Engineer: The target is an Smr domain-containing protein from Actinomycetes, possibly just one domain of it: MTLTLDLHPLFRSDRDIDRAVREIIFRAAATKADRVEIISGKGSGKLRTRVLATLRQPHLKRLYRSFEADPSNQGRIVVHFG

The starting design is an 83-residue minibinder: SEDELFKVMGEGSDVMEEDLTEEEKKKLAGMSPEEAIVALFKIALKILKKVGREELAERLEKAIKEYEEDREMTLSVLWAASQ

In silico complex, binder last:
Amino acid sequence: MTLTLDLHPLFRSDRDIDRAVREIIFRAAATKADRVEIISGKGSGKLRTRVLATLRQPHLKRLYRSFEADPSNQGRIVVHFG
Amino acid sequence: SEDELFKVMGEGSDVMEEDLTEEEKKKLAGMSPEEAIVALFKIALKILKKVGREELAERLEKAIKEYEEDREMTLSVLWAASQ
């Protein structure tokens, strides 16, 4: 099962982005999802960089197996749980 | 409800942005992600109370209790169905 967080249409502070990412990671771990897709959209890469920084927080890193930040698709990050 | 739990933890777990203590790391190391979720929520609850964010701590404590009760209900139903 794949959960999706679409950040693309949102004008949000860094704090709101962090909250949304933390929320979806906790939900995915609790519901035994296979993966989470985080859609950051095209842009300067600032949103993507923020998402990556959030994913590296220790209390989140222990909940997922790995993530893919494909350079050829900078609008999407895939986090694998299973 | 689960939605409230995840929203409150999304908001409250910023108090855990610093590294976990070595004792907390050891406790969590042997847990699956599902087991670790509740332990992490309870660590966040302790920190929220310590730093004086009492309203958020009360919301989190209630949400954890409801989550644990729903989980126990589900396990009891599955156990009964297997008899």

Where do they meet?

Analyst: Every structure and binding effect here is computed, and none is measured. The target site is mostly helical, with a nonpolar patch of F26, A29, A30 and L63 bordered by H59 and the arginines R19, R22, R27 and R62. Binder helices 1 and 3 cover the patch, while binder D3 and E11 form salt bridges with target R27 and R19. Each candidate makes substitutions in the template, the best binder so far.

Engineer: What does G10->A/D14->F do in helix 1?

Analyst: Binder G10 makes a backbone hydrogen bond with target R22, and binder D14 grazes target R15 and R22. The candidate ranks lower. It has no reliable placement on the target, so contacts cannot apportion the loss.

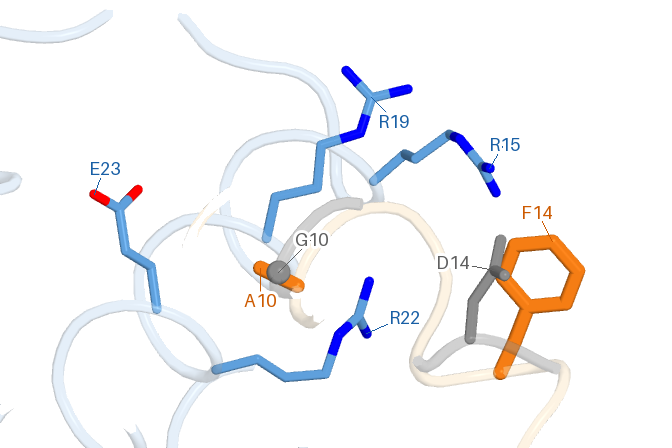
G10->A/D14->F is overlaid on the template's pose near target R15, R19, R22 and E23, with old side chains gray, new ones orange and target residues blue. Throughout, dashed lines are the polar contacts of just the one model drawn; the text goes by what most predictions agree on, which may be fewer bonds.

Engineer: And D14->F alone, replacing the aspartate at the edge of those two arginines?

Analyst: Predicted affinity falls. The binding geometry is uncertain, though removing a negative charge near arginines may cost some attraction.

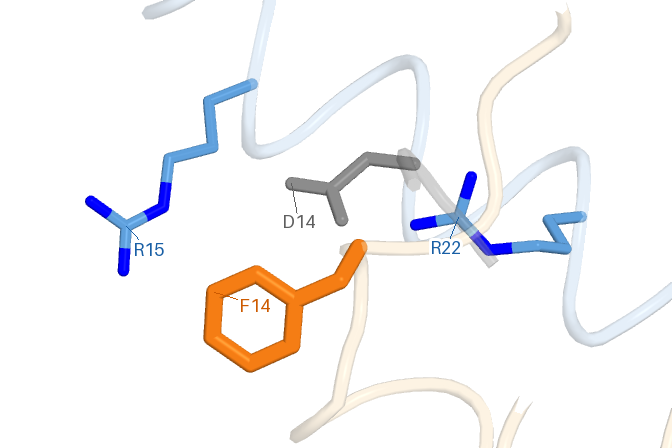
D14->F is shown with target R15 and R22.

Engineer: How about M16->K/A36->E?

Analyst: Binder M16 rests against target H59, while binder A36, in helix 3, lightly contacts target R62 and L63. The pair is computed to be unfavorable. No dependable pose emerges. Charges may be hard to accommodate beside the nonpolar patch, but neither substitution is isolated.

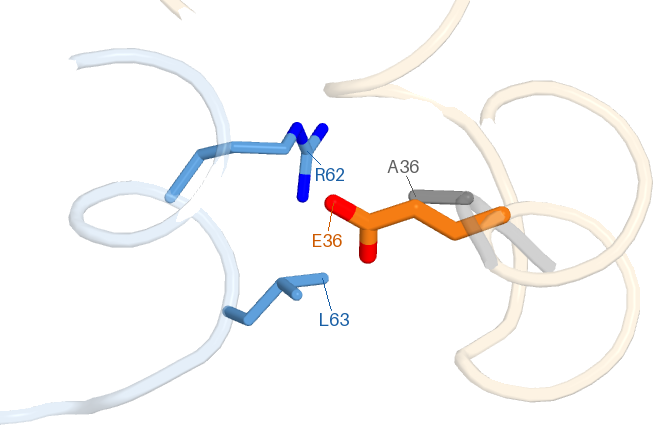
A36->E is overlaid on the template's pose beside target R62 and L63.

Engineer: What happens with F6->M?

Analyst: Binder F6, in helix 1, lies against target F26, R27 and A30. Methionine is predicted to destabilize the complex. Its contacts cannot be assigned with confidence, but a flexible chain plausibly covers this surface less well than a ring.

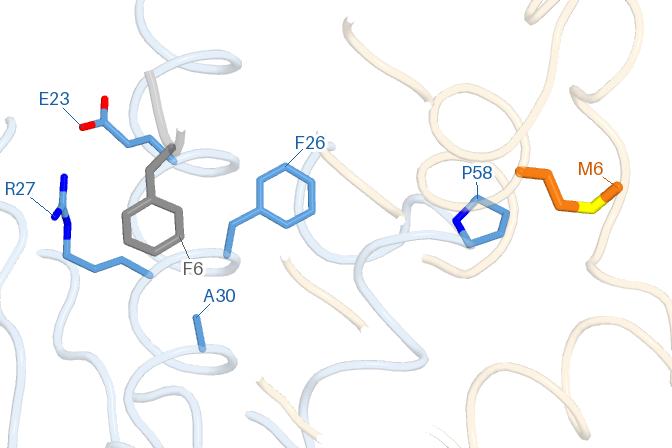
F6->M is overlaid on the template's pose near target E23, F26, R27, A30 and P58.

Engineer: What about I37->A in helix 3?

Analyst: Binder I37 touches target A29 and L63. Predicted affinity rises sharply, and this candidate becomes the template. The alanine sits against target A30, and binder P33 and E34 now reach target A29 and A30, respectively, although binder E11 loses its packing against target R19. The smaller side chain probably lets the start of helix 3 settle closer.

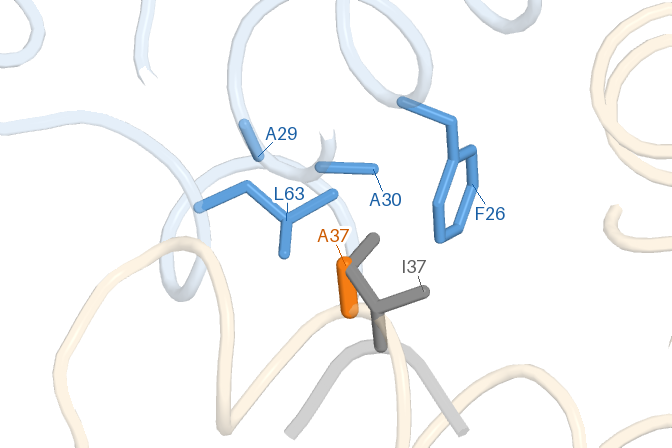
I37->A is shown with target F26, A29, A30 and L63.

Engineer: How does D14->F fare on this template, where the aspartate just brushes target R22?

Analyst: It ranks lower. The phenylalanine finds no lasting partner, and target H59 loses its backbone hydrogen bond with binder S13 and its contact with binder M16. Binder E17 gains a salt bridge to target R62, and binder Y67 a hydrogen bond to the backbone of target A30, apparently without making up the difference.

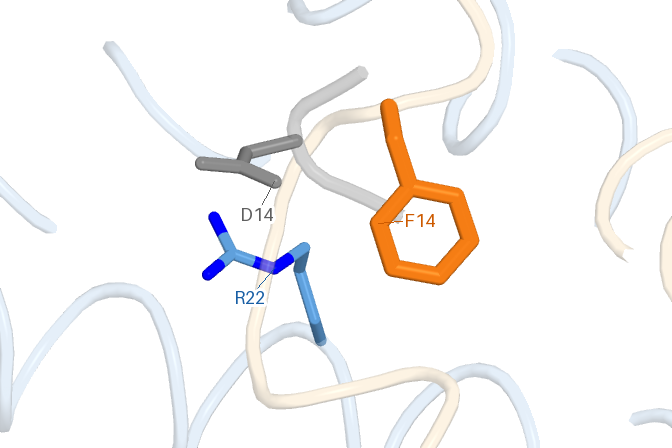
D14->F is shown beside target R22.

Engineer: What does K7->R/A81->L do?

Analyst: Binder K7, in helix 1, has a glancing contact with target E23, and binder A81, in helix 4, has no regular target partner. The pair is predicted to stabilize the complex, so both join A37 in the template. The arginine still only skims E23 and the leucine stays off the interface, leaving the gain unexplained by contacts.

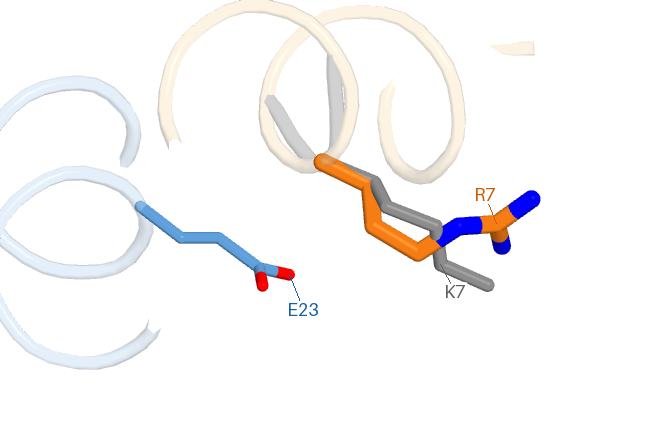
K7->R is shown beside target E23.

Engineer: And S13->A/E17->S?

Analyst: Binder S13, in helix 1, touches target F26 and hydrogen-bonds to target H59 through both backbone and side chain. Binder E17, in the following loop, forms a salt bridge with target R22, meets target Q57 and lies near the like-charged target D18. Predicted affinity falls steeply. The pose shifts: alanine keeps the F26 contact and backbone bond, the new serine only grazes H59, and binder L20 loses H59. Removing a hydrogen bond and a salt bridge likely matters, though their shares are unknown.

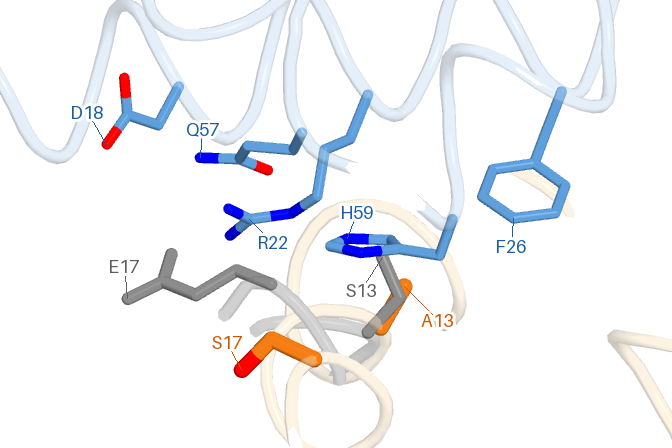
S13->A/E17->S is shown with target D18, R22, F26, Q57 and H59.

Engineer: What about L28->V, where the helix 2 leucine leans on target R62?

Analyst: Predicted affinity is essentially unchanged, and the template keeps leucine. Valine also reaches R62, suggesting that either aliphatic side chain can supply this contact.

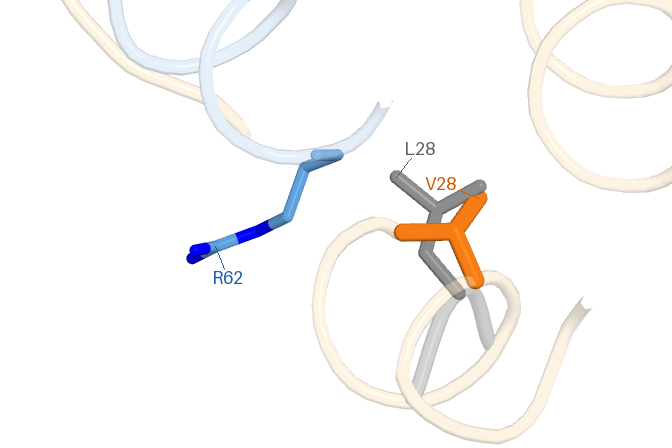
L28->V is shown beside target R62.

Engineer: How does E34->Q/Y67->F compare?

Analyst: Binder E34, in helix 3, contacts target A30 and K32, forming a salt bridge with the lysine. Binder Y67, in helix 4, just reaches target A30. This candidate is computed to be unfavorable. Glutamine retains the packing and hydrogen-bonds to the A30 backbone, but loses the salt bridge, while phenylalanine has no persistent target contact. The missing charge may be responsible, though the missing hydroxyl could contribute.

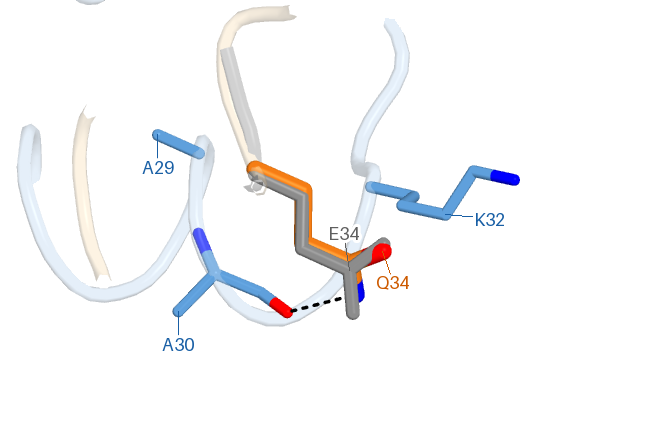
E34->Q is shown with target A29, A30 and K32.

Engineer: What does D14->F do with binder R7 and L81 in place?

Analyst: The aspartate still makes only marginal contact with target R22. The candidate ranks far lower. Phenylalanine again has no stable partner, and binder S13 loses its contact with target F26 and its hydrogen bonds to target H59, even as binder E17 picks up target P58 and R62. The harm seems to come through disturbing neighboring contacts.

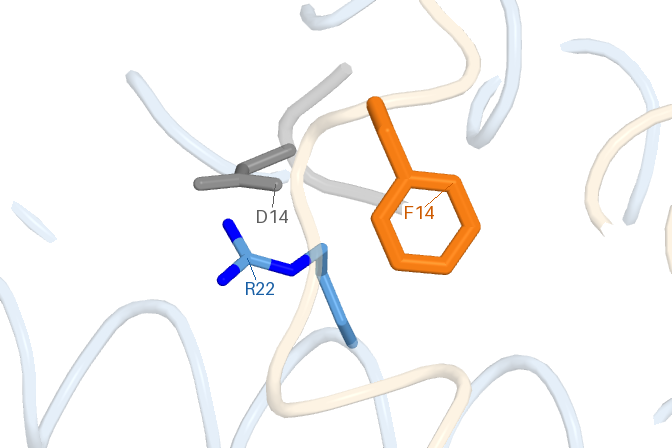
D14->F is shown with target R22.

Engineer: And E34->Q/K50->R, both in helix 3?

Analyst: Binder E34 has its salt bridge to target K32 and contact with target A30, whereas binder K50 is off the interface. Predicted affinity falls. Glutamine again trades the salt bridge for a bond to the A30 backbone, and arginine finds no steady partner. Binder E17 also loses its bridge to target R22, and binder L20 its contact with target H59. Both glutamine candidates suggest that the charge matters, but neither isolates it.

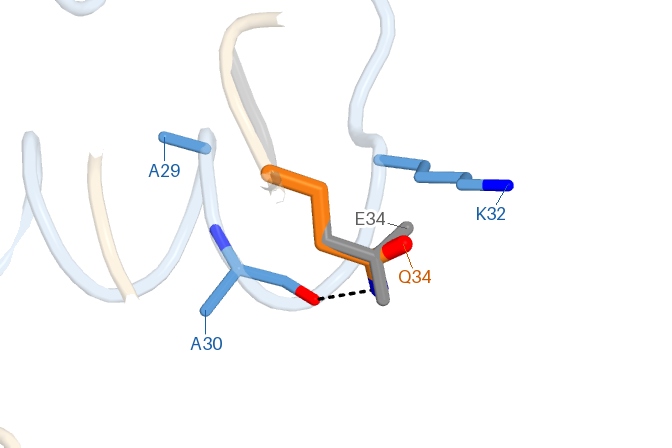
E34->Q is shown near target A29, A30 and K32.

Engineer: What about G10->A alone, at the glycine whose backbone bonds to target R22?

Analyst: It is predicted to destabilize the complex greatly. Alanine presses against target R19, R22 and E23, and that bond disappears. Binder E11 and D14 gain salt bridges, yet target H59 loses its backbone bond with binder S13 and its contact with binder L20. Even a methyl group may be too bulky where the helices approach so closely.

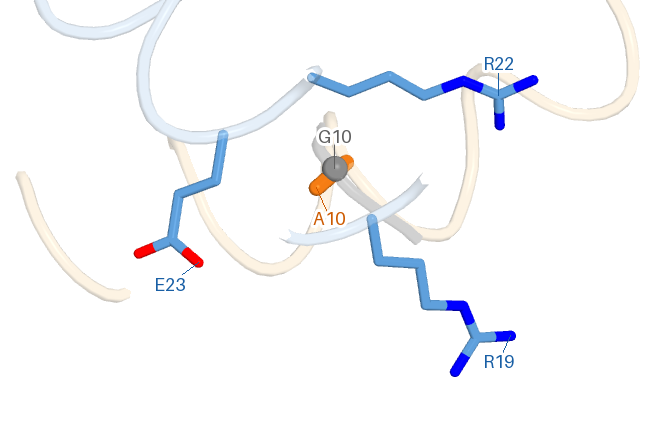
G10->A is shown with target R19, R22 and E23.

Engineer: How does G10->A/K25->M fare?

Analyst: This replaces the same glycine along with a helix 2 lysine that has no consistent target contact. It ranks far lower. Alanine touches target R19, R22 and E23, this time keeping the backbone bond, and methionine reaches target P58 and R62. Since the loss occurs with or without that bond, crowding at binder position 10 is the likelier shared cause.

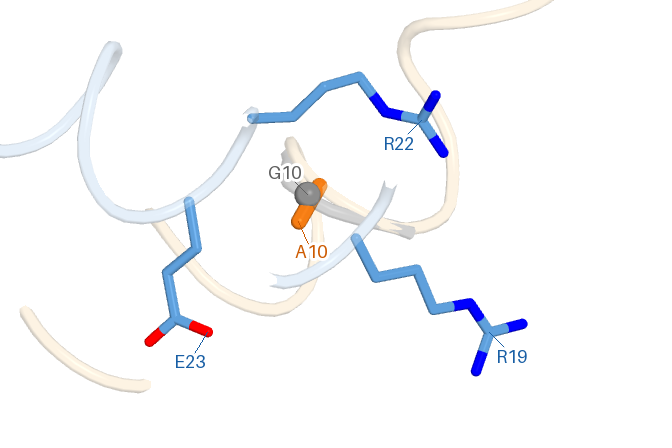
G10->A is shown beside target R19, R22 and E23.

Engineer: What about reverting the arginine that skims target E23, with R7->K?

Analyst: The reversion is computed to be unfavorable, so arginine stays. Lysine makes the same faint contact. Because binder L81 is retained, this isolates a benefit of R7, although the contacts do not reveal why.

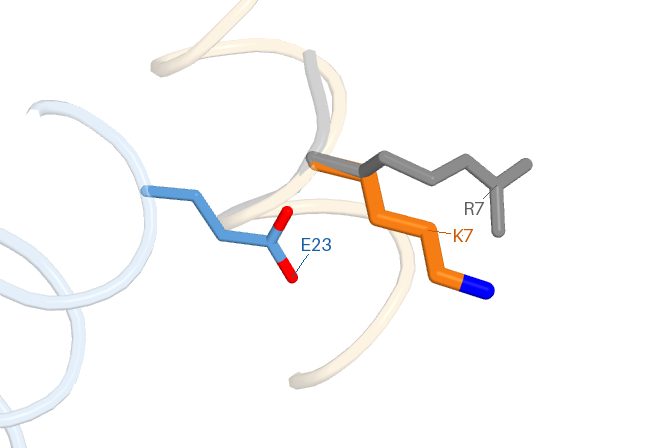
R7->K is shown with target E23.

Engineer: And V38->F, at a helix 3 valine with no regular target partner?

Analyst: Predicted affinity falls. Phenylalanine does not engage the target either. Its bulk might disturb the binder's own packing, but the interface contacts offer no explanation.

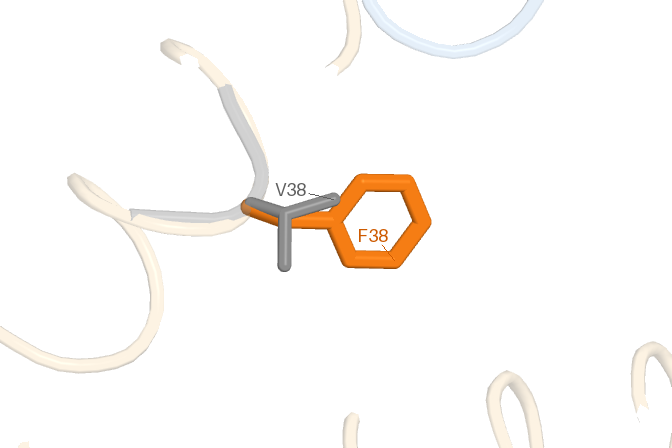
V38->F is shown with no target residue close enough to draw.

Engineer: What does G30->Q do?

Analyst: Binder G30 lies in the loop between helices 2 and 3, without sustained target contact. The substitution is computed to be strongly unfavorable. Glutamine adds no steady contact, so the cause is unclear. Glycine may permit a backbone turn that positions helix 3.

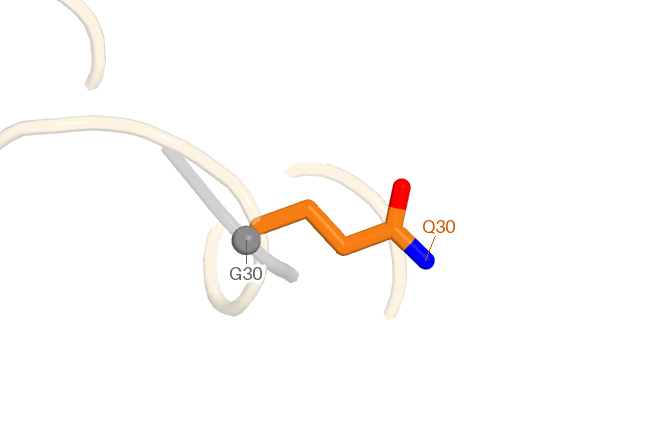
G30->Q is shown with no target residue within drawing range.

Engineer: Which design ranks highest overall?

Analyst: The one carrying K7->R/I37->A/A81->L, which ranks far above the start and has a confidently predicted interface: SEDELFRVMGEGSDVMEEDLTEEEKKKLAGMSPEEAAVALFKIALKILKKVGREELAERLEKAIKEYEEDREMTLSVLWALSQ

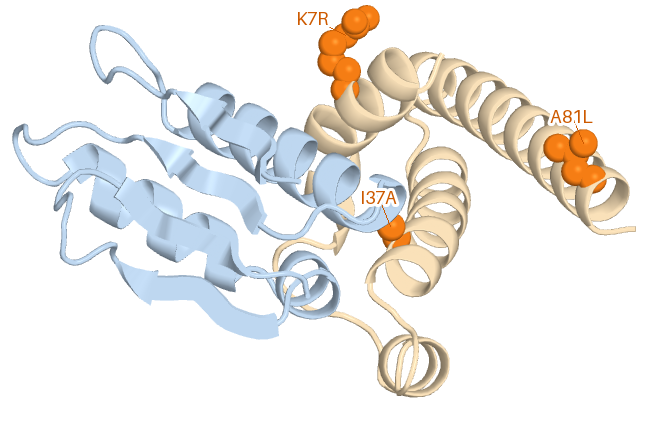
The whole final complex shows the target in pale blue and the binder in pale orange, with side chains that differ from the start as orange spheres.

Engineer: What does this target want from a binder?

Analyst: The predictions favor nonpolar cover for target F26 from binder F6, M9, L40 and F41, with phenylalanine preferred over methionine at position 6. They also favor small residues where the helices meet: binder G10 by target R22, and binder A37 against target A30.

Around that center, the favored design has binder S13 hydrogen-bonding to target H59, which binder M16 and L20 also touch. Acidic binder D3, E17 and E34 pair with target R27, R22 and K32, respectively, although none of those bridges is tested alone. Leucine or valine serves at binder position 28, and arginine is preferred over lysine at 7.

On the binder, the predictions argue against added bulk at 10, isoleucine at 37, phenylalanine at 14 or 38, glutamine at loop position 30, and the combination of K16 and E36. Extra contacts do not raise predicted affinity by themselves, and preserving the close fit around target F26, A30 and H59 appears to matter more.